# Reshaping a nanobody against a clostridial DUF1292 protein

A lone methionine sits among serines, lysines and other strand residues on one face of our target, a DUF1292 domain-containing protein from Clostridium. The binder is a 120-residue nanobody, mutated one position at a time. All structures here are model-generated, and all binding effects are predicted from them rather than measured.

Target sequence: MDFSSLVIMEKDKENGVIKGELGSYSVLEGTNFVKKLYCVDGDVSLFFDTDKDVLEWEFSAIYDLFNVEALTSLGYIVEEFDEEYNPTWVVKFKFDEEHEEMRAVLNEVCSIIDKQMKKVFEDIKGKEEDYK

Starting nanobody: EVQLVESGGGVVQPGGSLRLSCAASGFTVSDAYLYWYRQAAGIERELIASISNGGDTKYVDSVKGRFTISRDNSENTMYLQMNSLRAEDTGLYYCAAYIFGSDLPEILYWGQGTLVTVSS

Modelled complex:
Amino acid sequence: MDFSSLVIMEKDKENGVIKGELGSYSVLEGTNFVKKLYCVDGDVSLFFDTDKDVLEWEFSAIYDLFNVEALTSLGYIVEEFDEEYNPTWVVKFKFDEEHEEMRAVLNEVCSIIDKQMKKVFEDIKGKEEDYK
Amino acid sequence: EVQLVESGGGVVQPGGSLRLSCAASGFTVSDAYLYWYRQAAGIERELIASISNGGDTKYVDSVKGRFTISRDNSENTMYLQMNSLRAEDTGLYYCAAYIFGSDLPEILYWGQGTLVTVSS
Repeated sequence: MDFSSLVIMEKDKENGVIKGELGSYSVLEGTNFVKKLYCVDGDVSLFFDTDKDVLEWEFSAIYDLFNVEALTSLGYIVEEFDEEYNPTWVVKFKFDEEHEEMRAVLNEVCSIIDKQMKKVFEDIKGKEEDYK
Repeated sequence: EVQLVESGGGVVQPGGSLRLSCAASGFTVSDAYLYWYRQAAGIERELIASISNGGDTKYVDSVKGRFTISRDNSENTMYLQMNSLRAEDTGLYYCAAYIFGSDLPEILYWGQGTLVTVSS
């Protein structure tokens, strides 16, 4: 297993220009699903998708069956981002200036994403006719 | 396609020098924050140096004064000049890029790494 790092870049609210790096954090699993990560005014947005192209029926099934409650039950805000080819969500949480606390949040979120993404691909098996 | 390819690693004696290169393709190095990370056996990958799109550099304390990060926009390449090498500098060195102002994912892209061994 390769260790990976996620970088949180701060963006300006008005124009979206990168203001600088807020931190770099070791994350043990799930980073392959992360597609965008930035912070605006202390609010972190982490975008994730399926990390592979899905079929048309899978798109609907995955949005329907992905267990967002695994994240929202812990207090994270999770929203669908229906502007991409593959199912995509945004997880929102507050930036924490304590490095180890922020790293713990990123690891928790990414670990849950990894587990729930694997689960949803199992859960959709046999449901193709339900989503055509 | 984004690619980062490191080179210049090798075996060197303590006190010696090496220069690592990171050749970039699929983006322009001036449109990115660029980074060097290193990973010693059994520990997490650590950030050691960065250079912003505007040329501002940062270093961790353990390499300050010994390592210099730079880039050459005409060659689309980043460098790490490593001087006064110590045994503790042994590890796998990765370049990384955070690319902005495009439709690409806004995350770190990674090279494959180049091995640096400092031994007597």

Each variant is compared with the parent, meaning the best design so far. Residues are numbered sequentially along each chain, not by an antibody scheme, and CDR1, CDR2 and CDR3 are the nanobody's variable loops.

(1) We begin with alanine in place of the binder's Tyr98, in CDR3. The starting design cannot be placed reliably on the target, so the tyrosine has no known partners. Computationally, the variant binds less well than the parent. Its placement is also uncertain, leaving no contacts to explain the cost of removing the ring.

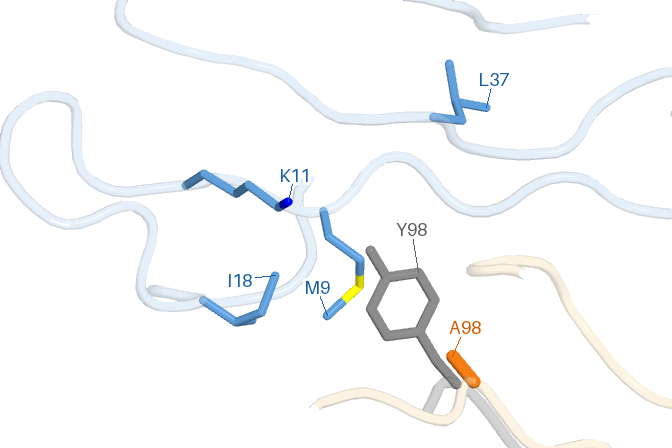
Alanine in place of Tyr98, with the old side chain gray, the new one orange, and target Met9, Lys11, Ile18 and Leu37 blue. The close-ups each come from a single predicted structure, whose polar contacts are dashed; the text goes by what most predictions agree on, which may be fewer bonds.

(2) Next comes asparagine in place of Tyr98, on the same parent. The mutation appears detrimental to predicted binding. A small polar side chain does not settle the pose either.

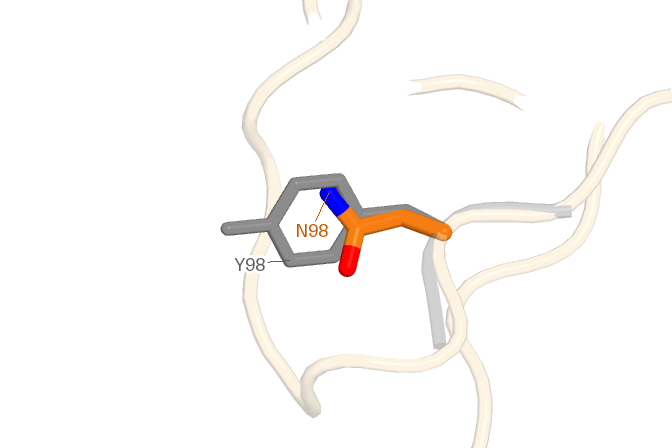
Asparagine in place of Tyr98, with the parent laid onto the new pose and no target residue near enough to draw.

(3) Arginine in place of Tyr98 brings length and positive charge. Modelled with the target, this variant is seemingly a weaker binder. The pose remains unresolved, though the substitutions together suggest that an aromatic ring suits this position.

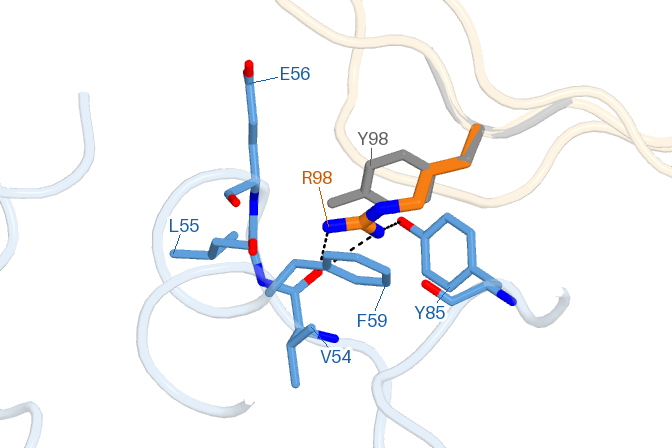
Arginine in place of Tyr98, with the parent laid onto the new pose, near target Val54, Leu55, Glu56, Phe59 and Tyr85.

(4) Proline in place of Ser102 alters another CDR3 residue with no assignable contacts. The change is predicted to enhance affinity, and it is carried forward. The nanobody now has a defined pose, yet the proline makes no lasting contact with the target. Because proline restricts the backbone, it may help by shaping the loop.

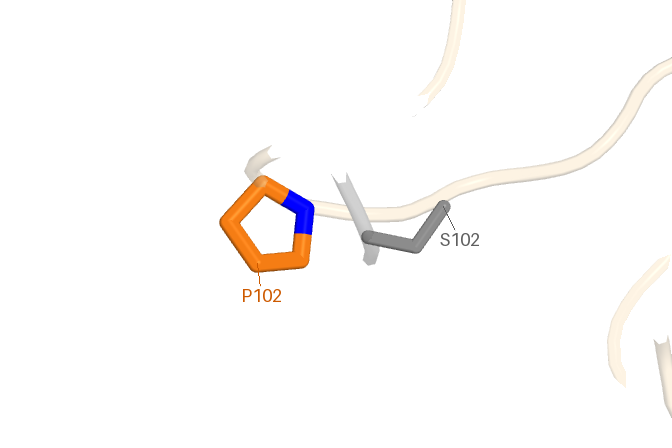
Proline in place of Ser102, with no target residue close enough to show.

(5) This variant has serine in place of Pro105, a CDR3 residue that grazes the target's Lys35. Against the parent, computed binding comes out worse. Serine makes the same glancing contact, so the cost may lie in a more flexible loop.

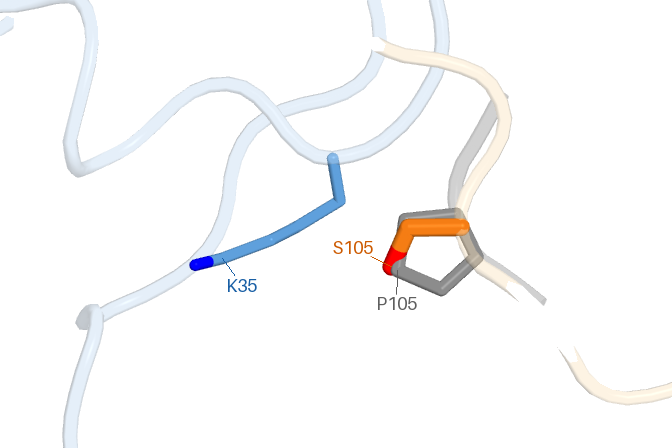
Serine in place of Pro105, beside target Lys35.

(6) Valine in place of Leu108 shortens a CDR3 side chain that rests on the target's Ser5 and Val7. Think of it as a large upgrade to predicted binding, and as the new parent. Valine keeps only the Val7 contact, and the pose shifts. Binder Tyr33 leaves target Met9 and hydrogen-bonds to the backbone of Ile18, while binder Glu44 gains a hydrogen bond to target His99. Binder Tyr37 leaves target Ser5 and trades its hydrogen bond with Ser24 for packing. The smaller side chain probably lets the whole nanobody sit more comfortably against the strands.

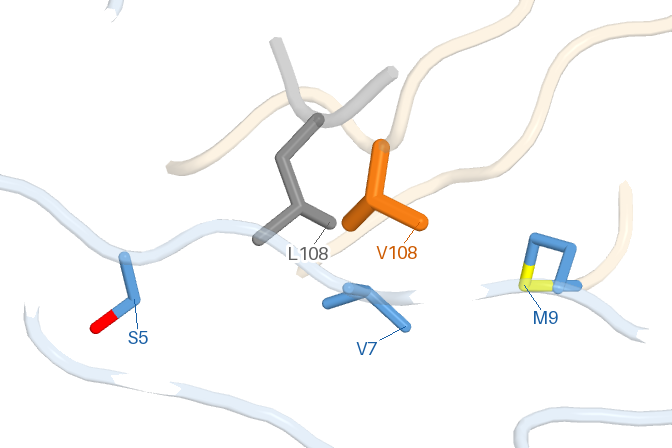
Valine in place of Leu108, with target Ser5, Val7 and Met9.

(7) In CDR2, aspartate goes in place of Gly54, which has no consistent target partner. In the model, the binder carrying it compares unfavorably with the parent. Aspartate finds no partner either, so contacts do not explain the result. The loop may need glycine's backbone freedom.

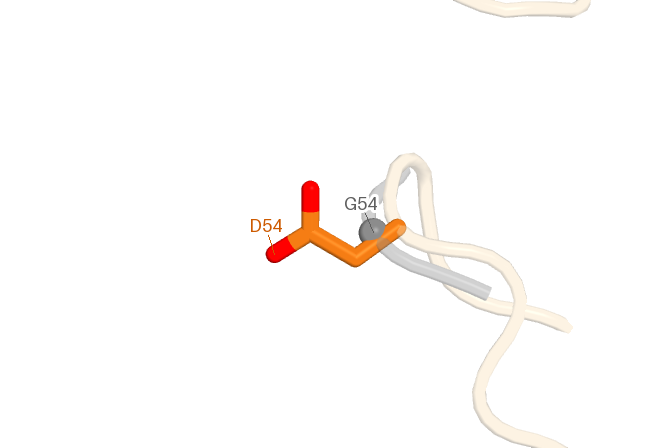
Aspartate in place of Gly54, with no target residue within drawing range.

(8) Methionine in place of Tyr33 replaces the CDR1 residue that lies against target Ile18 and hydrogen-bonds to its backbone. This mutation appears to harm modelled binding. Methionine only brushes the target's Met9 and Ile18, and the lost bond and looser packing are the likely cost.

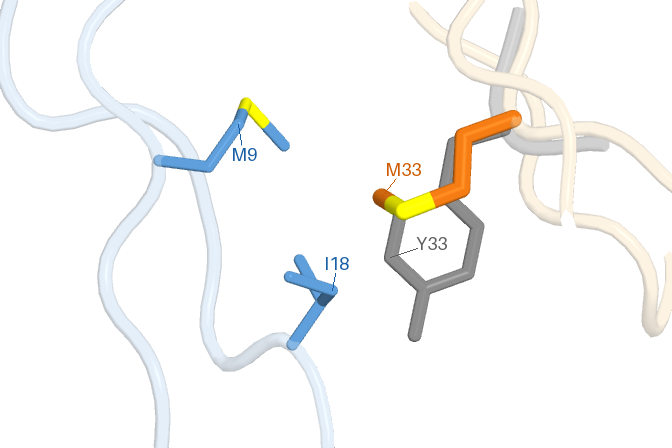
Methionine in place of Tyr33, near target Met9 and Ile18.

(9) Lysine in place of Tyr33 exchanges that same Ile18 partner for a flexible, positively charged chain. In the computed complex this looks like a stronger binder, and it becomes the parent. The lysine forms a salt bridge with target Glu21, while binder Tyr37 loses its packing against target Ser24. Pairing the charges seems to outweigh the contacts given up.

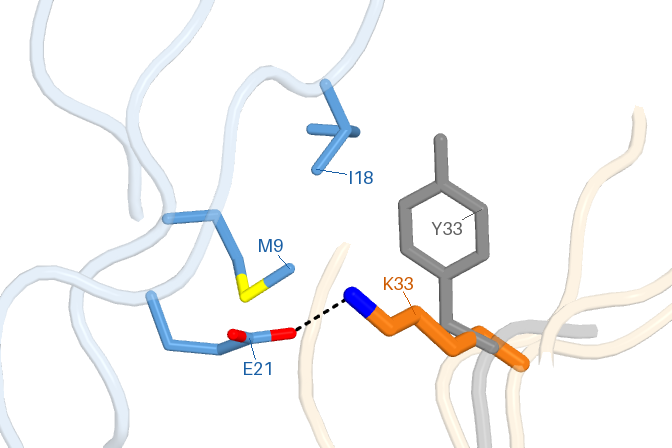
Lysine in place of Tyr33, with target Met9, Ile18 and Glu21.

(10) Tryptophan in place of Pro105 puts a bulky double ring where proline lightly meets target Lys35. The change is predicted to reduce affinity sharply. No reliable pose remains. Since serine also fares poorly here, losing proline's constraint may be the shared problem, with bulk adding to it.

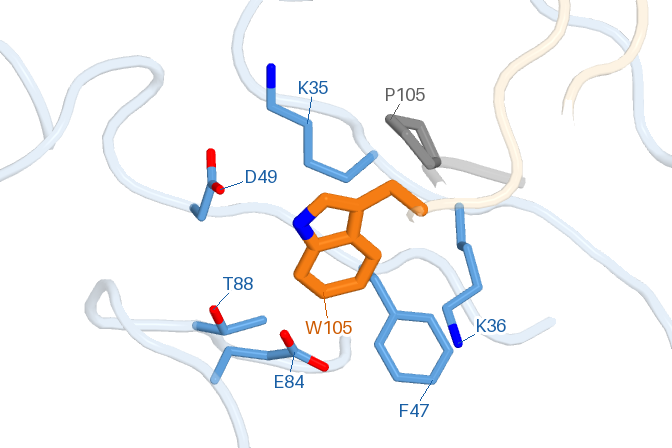
Tryptophan in place of Pro105, with target residues including Lys35, Lys36 and Phe47.

(11) Now consider glutamine in place of Glu106. This CDR3 glutamate forms salt bridges with target Lys11 and Lys36, leans on Lys36, and makes backbone-to-backbone hydrogen bonds with target Lys35 and Leu37. Relative to the parent, the prediction is far worse. The variant cannot be positioned with confidence. Glutamine is nearly the same shape but neutral, which points to the negative charge as the important feature.

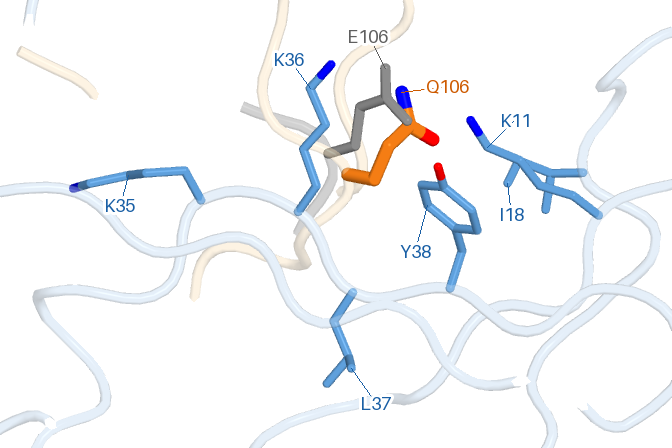
Glutamine in place of Glu106, laid onto the parent's pose, with target residues including Lys11, Lys35, Lys36 and Leu37.

(12) Arginine in place of Glu106 reverses the charge that pairs with the target's Lys11 and Lys36. Count this as a major downgrade to expected binding. The pose again becomes uncertain, plausibly because arginine both forfeits the salt bridges and repels the lysines.

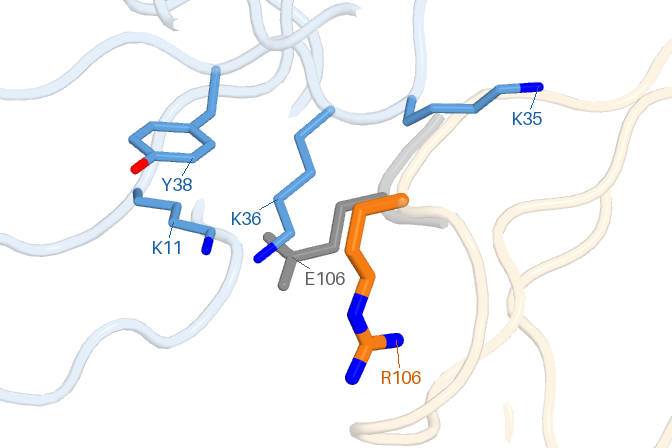
Arginine in place of Glu106, laid onto the parent's pose, near target Lys11, Lys35, Lys36 and Tyr38.

(13) Valine in place of the binder's Tyr35 removes a CDR1 side chain that presses against target Glu21 and hydrogen-bonds to it. Computationally, this variant binds far less well than the parent. It has no dependable pose, and valine presumably lacks both the reach and the hydroxyl needed to engage Glu21.

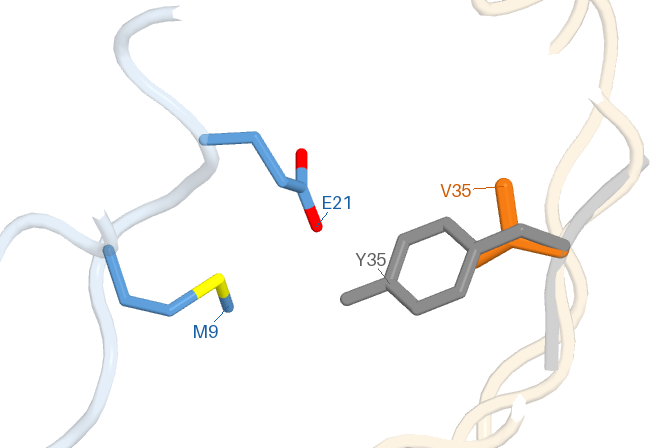
Valine in place of Tyr35, laid onto the parent's pose, with target Met9 and Glu21.

(14) Phenylalanine in place of Val108 enlarges the side chain resting on target Val7. The mutation appears highly detrimental to predicted binding. The ring reaches both Val7 and Met9, but binder Glu44 loses its packing against target Tyr25 and a hydrogen bond to Ser26, and binder Ile107 comes off target Lys36. As with leucine, extra bulk here seems to compromise the fit elsewhere.

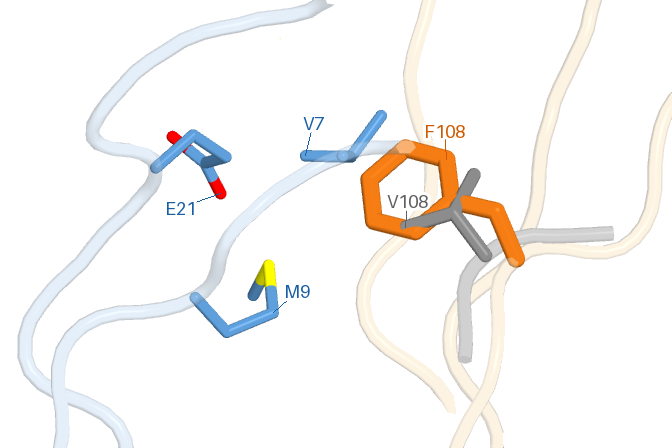
Phenylalanine in place of Val108, with target Val7, Met9 and Glu21.

(15) Lysine in place of the binder's Tyr35 puts a positive charge where the tyrosine contacts target Glu21. Modelled in complex, this variant is seemingly a much weaker binder. No trustworthy pose emerges. A nearby acid does not guarantee a useful salt bridge, and the valine and lysine results both suggest a need for tyrosine's ring, its hydroxyl or both.

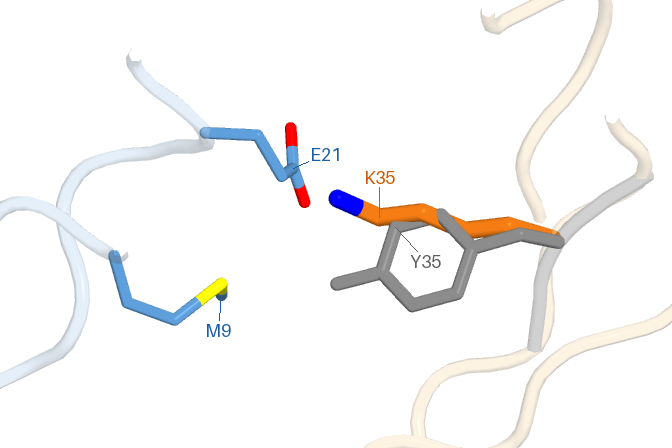
Lysine in place of Tyr35, laid onto the parent's pose, beside target Met9 and Glu21.

(16) Tyrosine in place of Pro105 revisits the residue that skims target Lys35. This is a strongly affinity-reducing change in the model. The pose is unresolved, as with tryptophan, consistent with a loop that prefers a compact, constrained residue here.

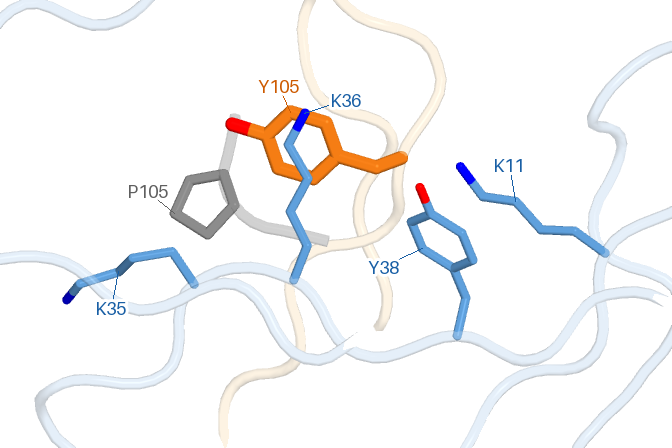
Tyrosine in place of Pro105, laid onto the parent's pose, with target Lys11, Lys35, Lys36 and Tyr38.

(17) Aspartate in place of Lys33 swaps the salt-bridge partner of target Glu21 for a short acid. Set against the parent, computed binding is worse. Aspartate holds no stable contact, binder Tyr35 leaves Glu21 for target Met9, and binder Leu47 now lies against Glu21. Like charges probably repel, disturbing the neighboring contacts too.

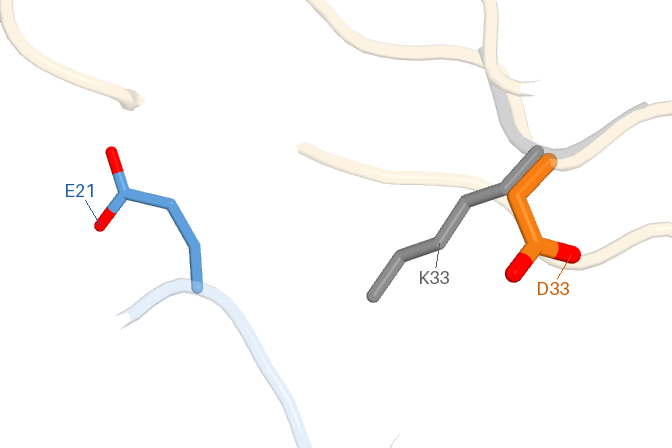
Aspartate in place of Lys33, with target Glu21.

The best design overall is variant 9, with lysine in place of Tyr33, proline in place of Ser102 and valine in place of Leu108. It is predicted to bind far better than the starting nanobody, and its interface is modelled with confidence.

Final nanobody: EVQLVESGGGVVQPGGSLRLSCAASGFTVSDAKLYWYRQAAGIERELIASISNGGDTKYVDSVKGRFTISRDNSENTMYLQMNSLRAEDTGLYYCAAYIFGPDLPEIVYWGQGTLVTVSS

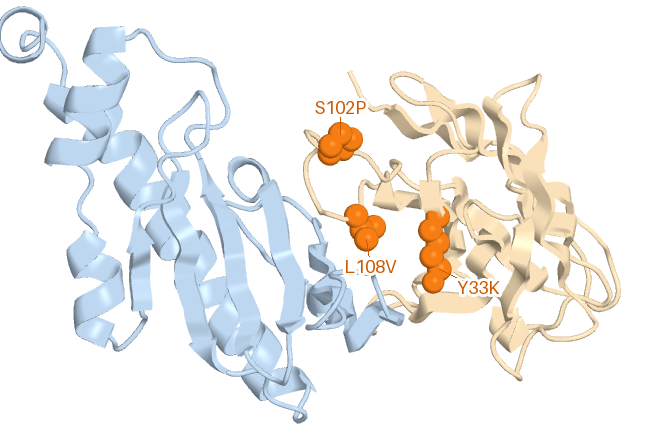
The final complex, with the target pale blue, the binder pale orange and the side chains that differ from the start as orange spheres.

What does this target want from a binder? The predictions favor well-placed complementary charges: glutamate at binder position 106 for target Lys11 and Lys36, and lysine at 33 for target Glu21, supported by a hydrogen-bonding tyrosine at 35. For packing, they favor a compact valine at 108 against target Val7 and a tyrosine at 98, which in the final model covers target Met9 and Ile18.

Other modelled contacts remain untested by mutation. Binder Ile107 lies along target Val34 to Lys36. In the nanobody's framework, Glu44 hydrogen-bonds to target Ser26 and forms a salt bridge with Arg103, while binder Arg45 and Trp110 hydrogen-bond to the target backbone at Phe3 and Ser5, respectively.

The predictions also favor prolines at 102 and 105 and glycine at 54, probably for loop shape, since they make little or no contact. They argue against bulky rings at 105 or 108, neutralizing or reversing the charge at 106, methionine or aspartate at 33, and giving up the tyrosines at 35 and 98.